Q: The target is the bacterial quinol monooxygenase YgiN, and both chains are numbered sequentially.

Target: MKTMNNTIHIVVELVAQEGKFDEMKDIFSELASATREEKGVISYSFIEDENRKNTLLSVEEWQDEESEKKHWDTPHLKSALKKANEVFASEPIVHKGKKII

Starting nanobody: QVQLQESGGGLVQAGGSLRLSCAASGRTSSILSMGWYRQAPGKEREFVATINDDGGTNYADSVKGRFTISRDNAKNTVYLQMNSLKPEDTAVYYCAALLIYTDDYTGQTKLRLYWGQGTQVTVSS

Here is the predicted structure of the unmutated complex.
Amino acid sequence: MKTMNNTIHIVVELVAQEGKFDEMKDIFSELASATREEKGVISYSFIEDENRKNTLLSVEEWQDEESEKKHWDTPHLKSALKKANEVFASEPIVHKGKKII
Amino acid sequence: QVQLQESGGGLVQAGGSLRLSCAASGRTSSILSMGWYRQAPGKEREFVATINDDGGTNYADSVKGRFTISRDNAKNTVYLQMNSLKPEDTAVYYCAALLIYTDDYTGQTKLRLYWGQGTQVTVSS
Repeated sequence: MKTMNNTIHIVVELVAQEGKFDEMKDIFSELASATREEKGVISYSFIEDENRKNTLLSVEEWQDEESEKKHWDTPHLKSALKKANEVFASEPIVHKGKKII
Repeated sequence: QVQLQESGGGLVQAGGSLRLSCAASGRTSSILSMGWYRQAPGKEREFVATINDDGGTNYADSVKGRFTISRDNAKNTVYLQMNSLKPEDTAVYYCAALLIYTDDYTGQTKLRLYWGQGTQVTVSS
């Protein structure tokens, strides 16, 4: 048993093209439903950024690094990214870290 | 990293055809999707067509039936066949690629969206 919290925390910044934000929300809502069934997911949510238009932030917590890496190989993530490529305004920005506070 | 090189743009009369090419080099095995976007003067960049690693294709409504996207996997090249061109198709056309890969040094998964430099397509009346 690990003596430290080894959970992995992810925040992804996703910006949609003008007029495409609702479509992006639908894509990632479907992804969230599938992702919550993955082994090793602790929480998986999307929030709207109050200060930036057309911007979603994922807020994710994974049991360990192995679980988070497996998520990137899942068919439901790859399907969501292929659909979202049509609506992204810019490259998603991925932040990965461990909880310290 | 991936480099994208577009070619095939030019001037063509309405009703004509052009074929754009986009050759990818670098970490091409990590490409999940490639496609074409366009930007007319004073407008935002808009989606045209994509082709996925599984061969699935999608098109903007404005080009369906006139444009065909295809891929040569051996050459890591995507083509956009543009038929029945209209003046409103005039734009800079950009190739784009979406990648998922594991960074060799950090072991971290990376998500990247690469763009080409663009090729001008001009359709005259």

A: Every structure and binding effect described here is computed, not measured.

Q: What do the nanobody mutations L32H, L98H and I100P do?

A: Leu32 rests against target Lys78, Leu81 and Lys82, Leu98 against target Leu81 and Asn85, and Ile100 against target Trp72 and Leu81. Predicted affinity decreases sharply, and no reliable pose emerges. Polar histidines may suit the surface around Leu81 poorly, and proline may distort CDR3.

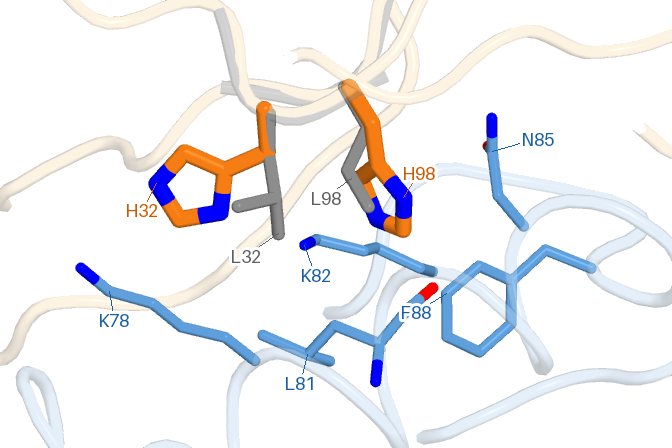
L32H and L98H, overlaid on the earlier pose near target Leu81 and Asn85, with old side chains gray, new ones orange and target residues blue. Throughout, dashed lines are the polar contacts of just the one model drawn; some don't hold up in repeat predictions, and the text doesn't count them.

Q: What about N58K, L98I and R112M?

A: Asn58 touches target Glu86, Leu98 meets target Leu81 and Asn85, and Arg112 forms a salt bridge with target Glu91. The predicted effect is strongly negative. The complex cannot be modelled confidently, though methionine's inability to keep that salt bridge may contribute.

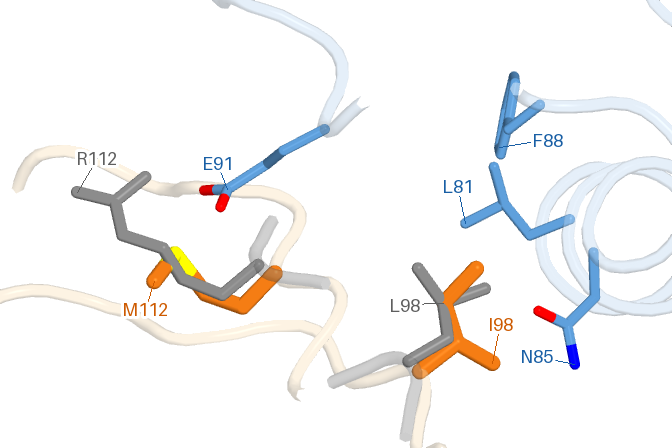
L98I and R112M beside target Leu81, Asn85 and Glu91.

Q: And S33V with L113R?

A: Ser33 only grazes target Asn85, while Leu113 lies against target Glu91 and hydrogen-bonds to it through its own backbone. Predicted affinity increases greatly, making this variant the current lead. Val33 packs against target Lys82 and Asn85. Arg113 keeps the backbone bond and also bonds to Asn85's side chain and backbone, while binder Tyr37 loses its bond to that backbone. Fuller engagement of Asn85 probably helps, although neither mutation can be credited alone.

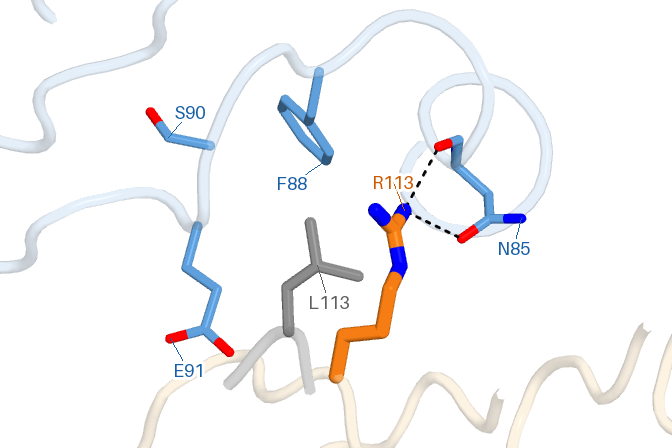
L113R beside target Asn85, Phe88 and Glu91.

Q: How do L32R and N52I fare?

A: Leu32 contacts target Lys78, Leu81 and Lys82, and binder Asn52 also touches Lys82. The pair is predicted to be very damaging, with no dependable pose. Arginine at 32 could be repelled by those lysines.

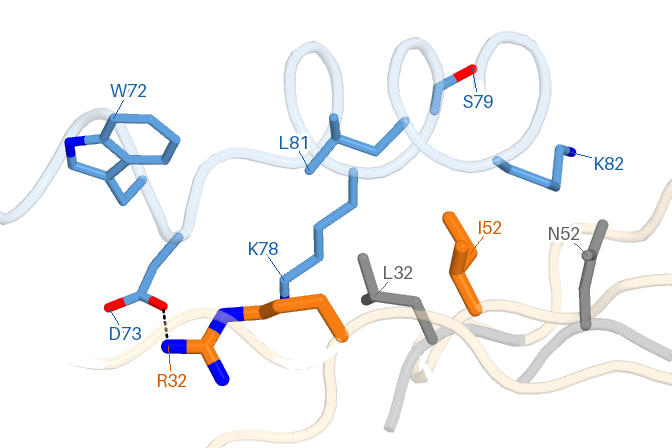
L32R and N52I near target Lys78, Leu81 and Lys82.

Q: What happens with V33S, R112Y and R113L?

A: Val33 sits against target Lys82 and Asn85, Arg112 pairs with target Glu91, and Arg113 bonds to Asn85 and Glu91. Predicted affinity decreases steeply. Ser33 hydrogen-bonds to Asn85, but Leu113 does not, and Tyr112 hardly reaches Glu91. The serine's bond apparently cannot replace the lost packing and arginine contacts.

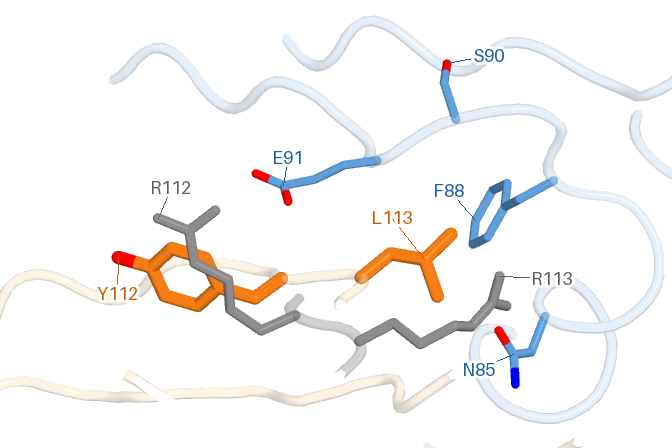
R113L and R112Y near target Asn85 and Glu91.

Q: What of V33T, N52Y and I100L?

A: Val33 and Asn52 share target Lys82, Val33 also meets target Asn85, and Ile100 spans target Trp72, Lys78 and Leu81. The predicted effect is strongly negative. Tyr52 and Leu100 keep the same partners, but Thr33 retains only Lys82, and binder Gln108 loses its bond to the backbone of target Val94. Threonine is shaped like valine, so its hydroxyl may be unwelcome where a methyl had packed.

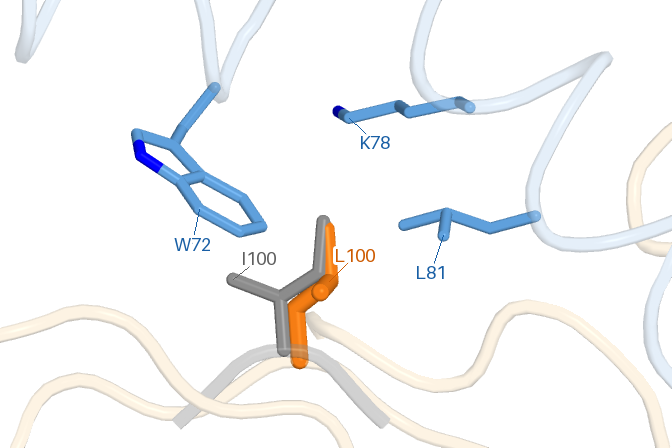
I100L beside target Trp72, Lys78 and Leu81.

Q: And V33T with T109V?

A: Val33 lies against target Lys82 and Asn85, and Thr109 against target Trp72. There is a large decrease in predicted affinity. Val109 still meets Trp72, but Thr33 merely brushes Asn85, and binder Arg112 loses its salt bridge to target Glu91. Suspicion again falls on Thr33, though it is not isolated.

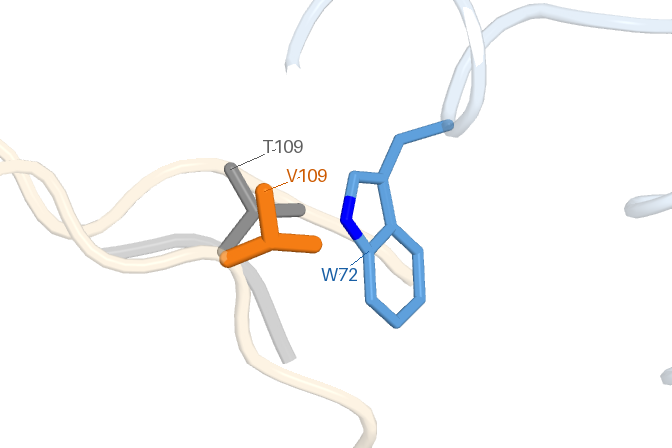
T109V beside target Trp72.

Q: What do D53Y, Q108Y and K110D change?

A: Asp53 forms a salt bridge with target Lys82, Gln108 bonds to target Val94's backbone, and Lys110 skims target Trp72 and Val94. Predicted affinity decreases. Tyr53 leans on target Lys78 and Lys82, Tyr108 keeps the backbone bond, and both Tyr108 and Asp110 pack against Val94. The added packing may not repay the lost charge pairing at Lys82.

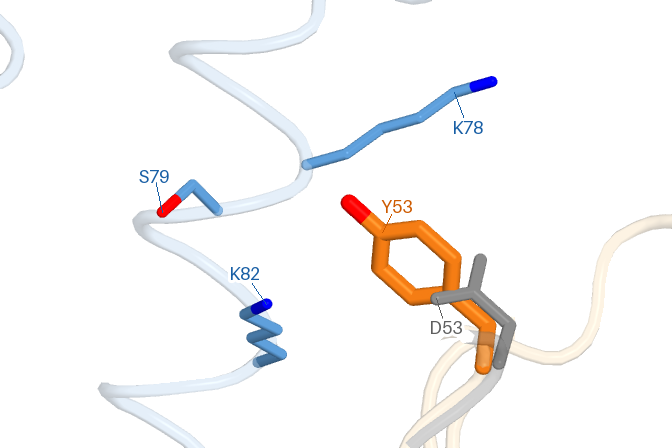
D53Y near target Lys78 and Lys82.

Q: How about N52D, L98R and L111V?

A: Asn52 touches target Lys82, Leu98 touches target Asn85, and Leu111 lies against target Leu81, Phe88 and Pro92. The combination is predicted to be advantageous and becomes the current lead. Asp52 stays against Lys82, Arg98 hydrogen-bonds to Asn85, and Val111 meets target Trp72, Leu81 and Pro92. Binder Arg113 trades its Asn85 bonds for a salt bridge with target Glu86. Extra negative charge near Lys82 and a better fit for the smaller valine are plausible contributors.

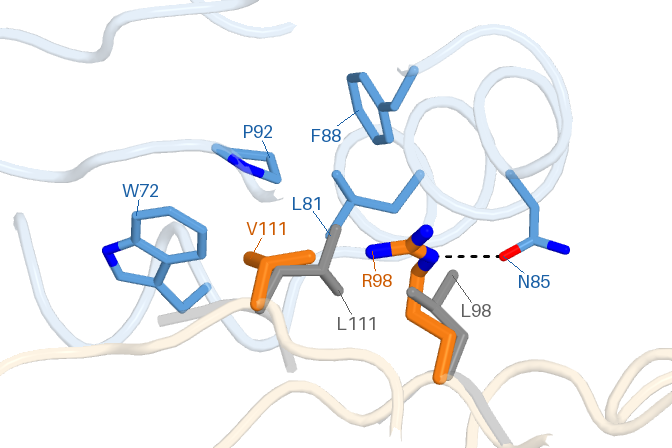
L111V and L98R near target Trp72, Leu81, Asn85 and Pro92.

Q: What follows from V33S, T109L and R113N?

A: Val33 contacts target Lys82 and Asn85, Thr109 contacts target Trp72, and Arg113 engages target Glu86 and Glu91. The predicted effect is severely negative, and the nanobody's placement becomes uncertain. Shortening side chains 33 and 113 probably sacrifices both packing and charge pairing.

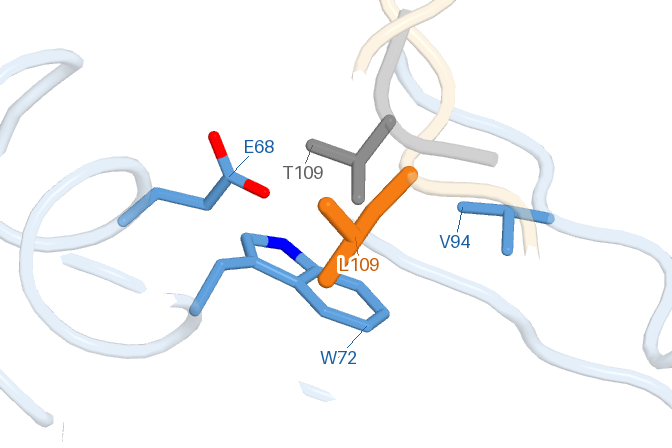
T109L, overlaid on the earlier pose near target Glu68, Trp72 and Val94.

Q: And R98Y with I100W?

A: Arg98 bonds to target Asn85, and Ile100 rests on target Trp72 and Leu81. Predicted affinity decreases greatly. Tyr98 bonds to Leu81's backbone and packs against target Leu81, Asn85 and Phe88, but Trp100 makes only glancing contact with target Trp72 and Asp73. Tryptophan may be too bulky for the space isoleucine fills.

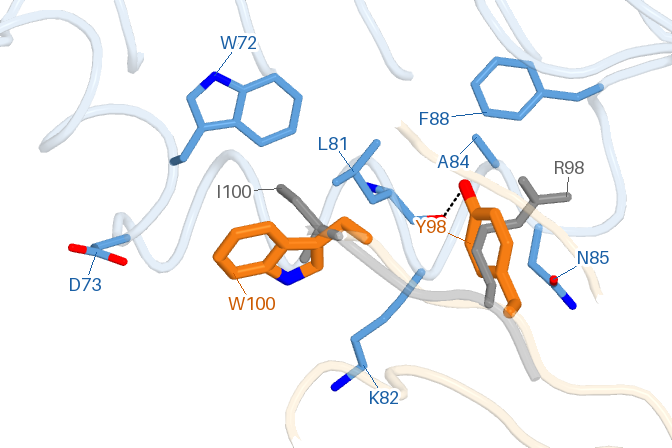
R98Y and I100W near target Trp72, Leu81, Asn85 and Phe88.

Q: What about L32V, D52S and D54N?

A: Leu32 covers target Lys78 and Leu81, Asp52 touches target Lys82, and Asp54 forms a salt bridge with that lysine. These mutations are predicted to be highly damaging. Ser52 still touches Lys82, but Val32 scarcely reaches Lys78 and Asn54 has no stable partner. Shorter hydrophobic reach and reduced negative charge could both matter.

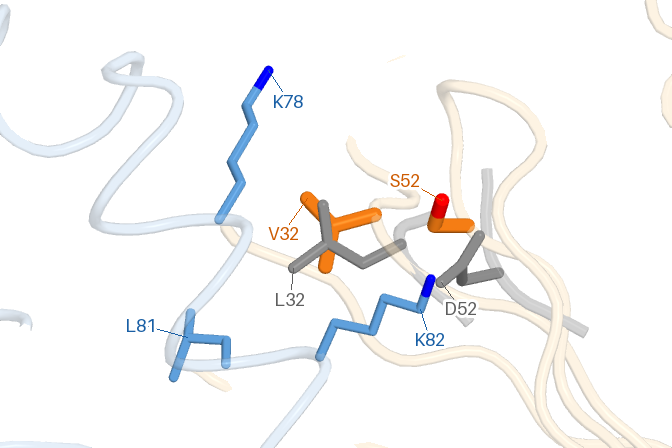
L32V and D52S beside target Lys78, Leu81 and Lys82.

Q: How do L32N, D53F and V111E fare?

A: Leu32 meets target Lys78 and Leu81, Asp53 pairs with target Lys82, and Val111 sits among target Trp72, Leu81 and Pro92. Predicted affinity decreases sharply, leaving no trustworthy pose. Burying glutamate in that nonpolar patch would likely be costly, as would giving up the leucine's packing and the salt bridge.

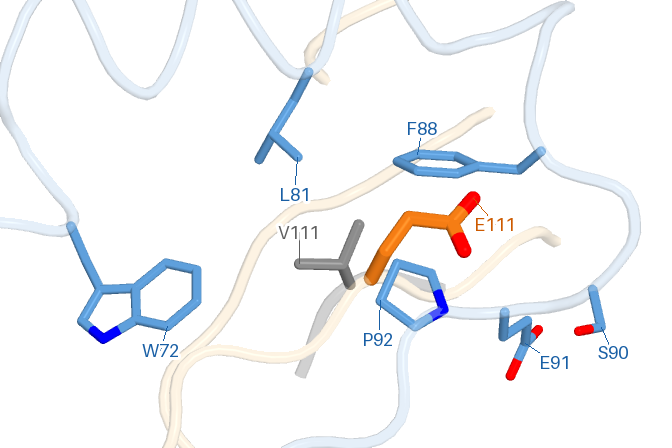
V111E, overlaid on the earlier pose near target Trp72, Leu81 and Pro92.

Q: What happens with R98L, Q108N and T109S?

A: Arg98 bonds to target Asn85, Gln108 now only brushes target Val94, and Thr109 rests on target Trp72. The predicted effect is positive, and this variant becomes the current lead. Leu98 packs against target Leu81 and Asn85, Asn108 hydrogen-bonds to target Lys96, and Ser109 stays on Trp72. Binder Thr106 gains a backbone bond to target Lys69, while Arg113 gives up its salt bridge to target Glu86 and regains Asn85's backbone. Together, the smaller side chains may let CDR3 settle better.

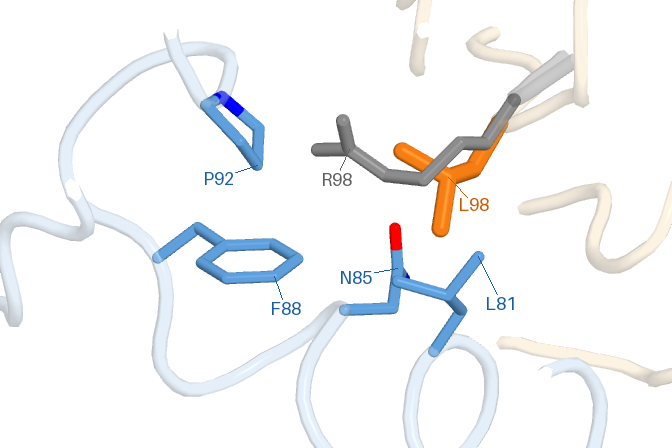
R98L beside target Leu81, Asn85 and Phe88.

Q: And V33Y with N108G?

A: Val33 touches target Lys82 and Asn85, and Asn108 bonds to target Lys96. A large decrease in predicted affinity follows. Tyr33 keeps valine's partners, but Gly108 loses the bond, and binder Leu98 comes away from target Leu81 and Asn85. The bulky ring may crowd the neighbouring packing.

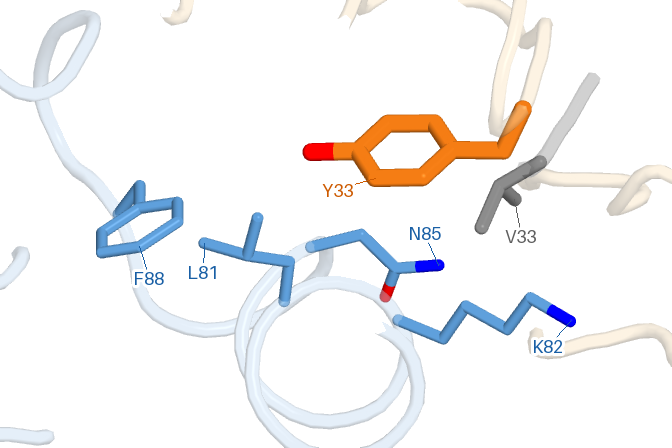
V33Y near target Leu81, Lys82 and Asn85.

Q: What do N58V, T106V and G107P do?

A: Asn58 grazes target Glu86, Thr106 bonds through its backbone to target Lys69, and Gly107 lightly touches that lysine. The set is predicted to be damaging. None of the new residues holds a steady target contact, and binder Asn108 loses its bond to target Lys96. Exchanging flexible glycine for proline may reshape the loop.

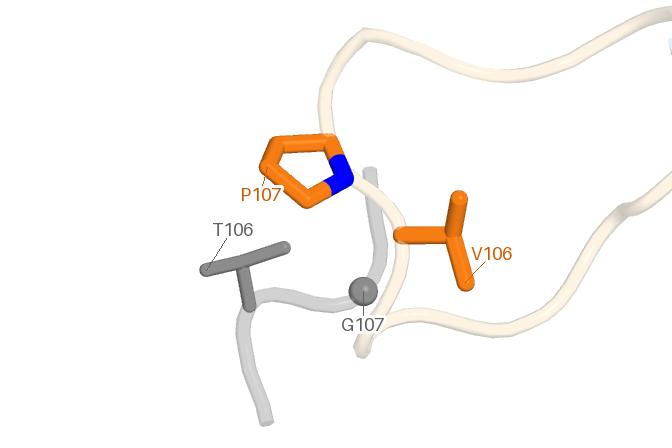
T106V and G107P, with the earlier binder overlaid on the new pose and no target residue near enough to draw.

Q: What of S109T and V111L?

A: Ser109 touches target Trp72, and Val111 meets target Trp72, Leu81 and Pro92. The predicted effect is strongly negative. Thr109 stays on Trp72, but Leu111 exchanges it for target Phe88, and binder Thr106 loses its bond to target Lys69. Leucine reaches Trp72 in the starting design, so the likely problem is how the larger pair fits the present loop.

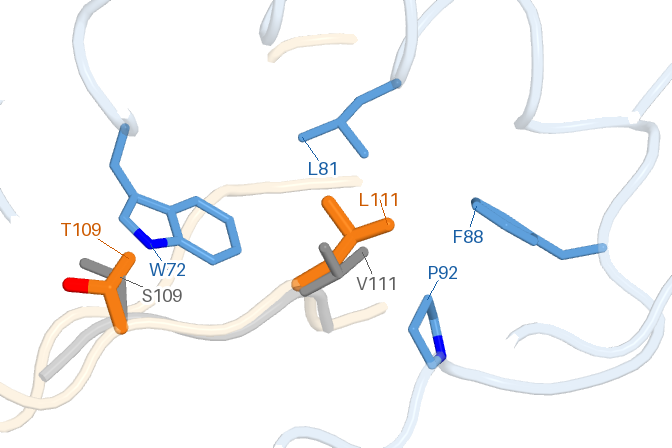
V111L and S109T near target Trp72, Leu81, Phe88 and Pro92.

Q: How about S109P and R113L?

A: Ser109 lies on target Trp72, and Arg113 bonds to target Asn85 and Glu91. Predicted affinity decreases. Pro109 keeps the Trp72 contact and Leu113 keeps the backbone bond to Glu91. Leucine cannot supply arginine's bonds to Asn85, which probably contributes, even though binder Tyr37 regains its bond to that residue's backbone.

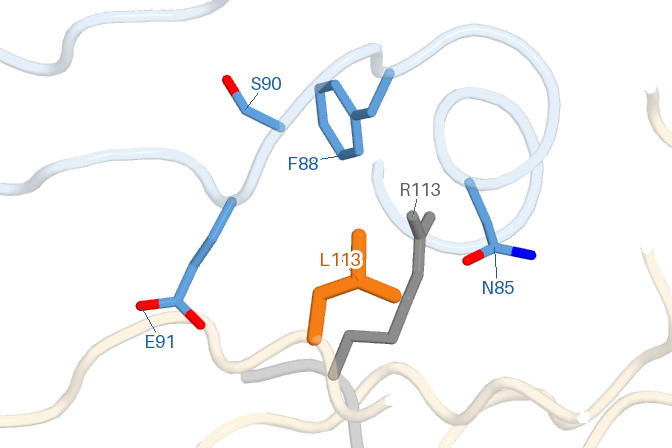
R113L beside target Asn85, Phe88 and Glu91.

Q: Which design is best overall?

A: It is the current lead, carrying S33V, N52D, Q108N, T109S, L111V and L113R, with a large increase in predicted affinity over the start.

Final nanobody: QVQLQESGGGLVQAGGSLRLSCAASGRTSSILVMGWYRQAPGKEREFVATIDDDGGTNYADSVKGRFTISRDNAKNTVYLQMNSLKPEDTAVYYCAALLIYTDDYTGNSKVRRYWGQGTQVTVSS

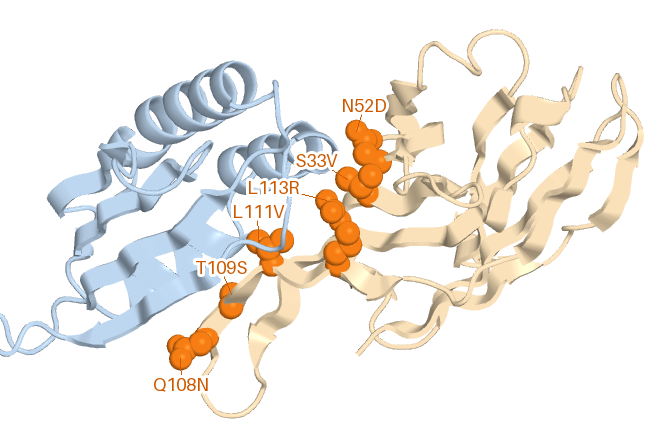
The whole final complex, with the target pale blue, the binder pale orange and side chains that differ from the start as orange spheres.

Q: What does this target want from a binder?

A: The mutations come in groups, so individual preferences are inferences. The predictions favor aliphatic binder side chains around target Trp72, Leu81 and their neighbours: leucine at 32 and 98, isoleucine at 100, and compact valine at 33 and 111.

Around that core, they favor aspartates at binder positions 52 to 54 facing target Lys82, Arg112 pairing with target Glu91, and Arg113 hydrogen-bonding to target Asn85. Small polar residues at 108 and 109 appear to suit target Lys96 and Trp72, in a loop whose backbone can reach target Lys69.

The predictions argue against polar or charged replacements at binder positions 32, 33 and 111, large aromatic rings at 33 and 100, prolines in CDR3, and removing the charged partners of target Lys82 and Glu91.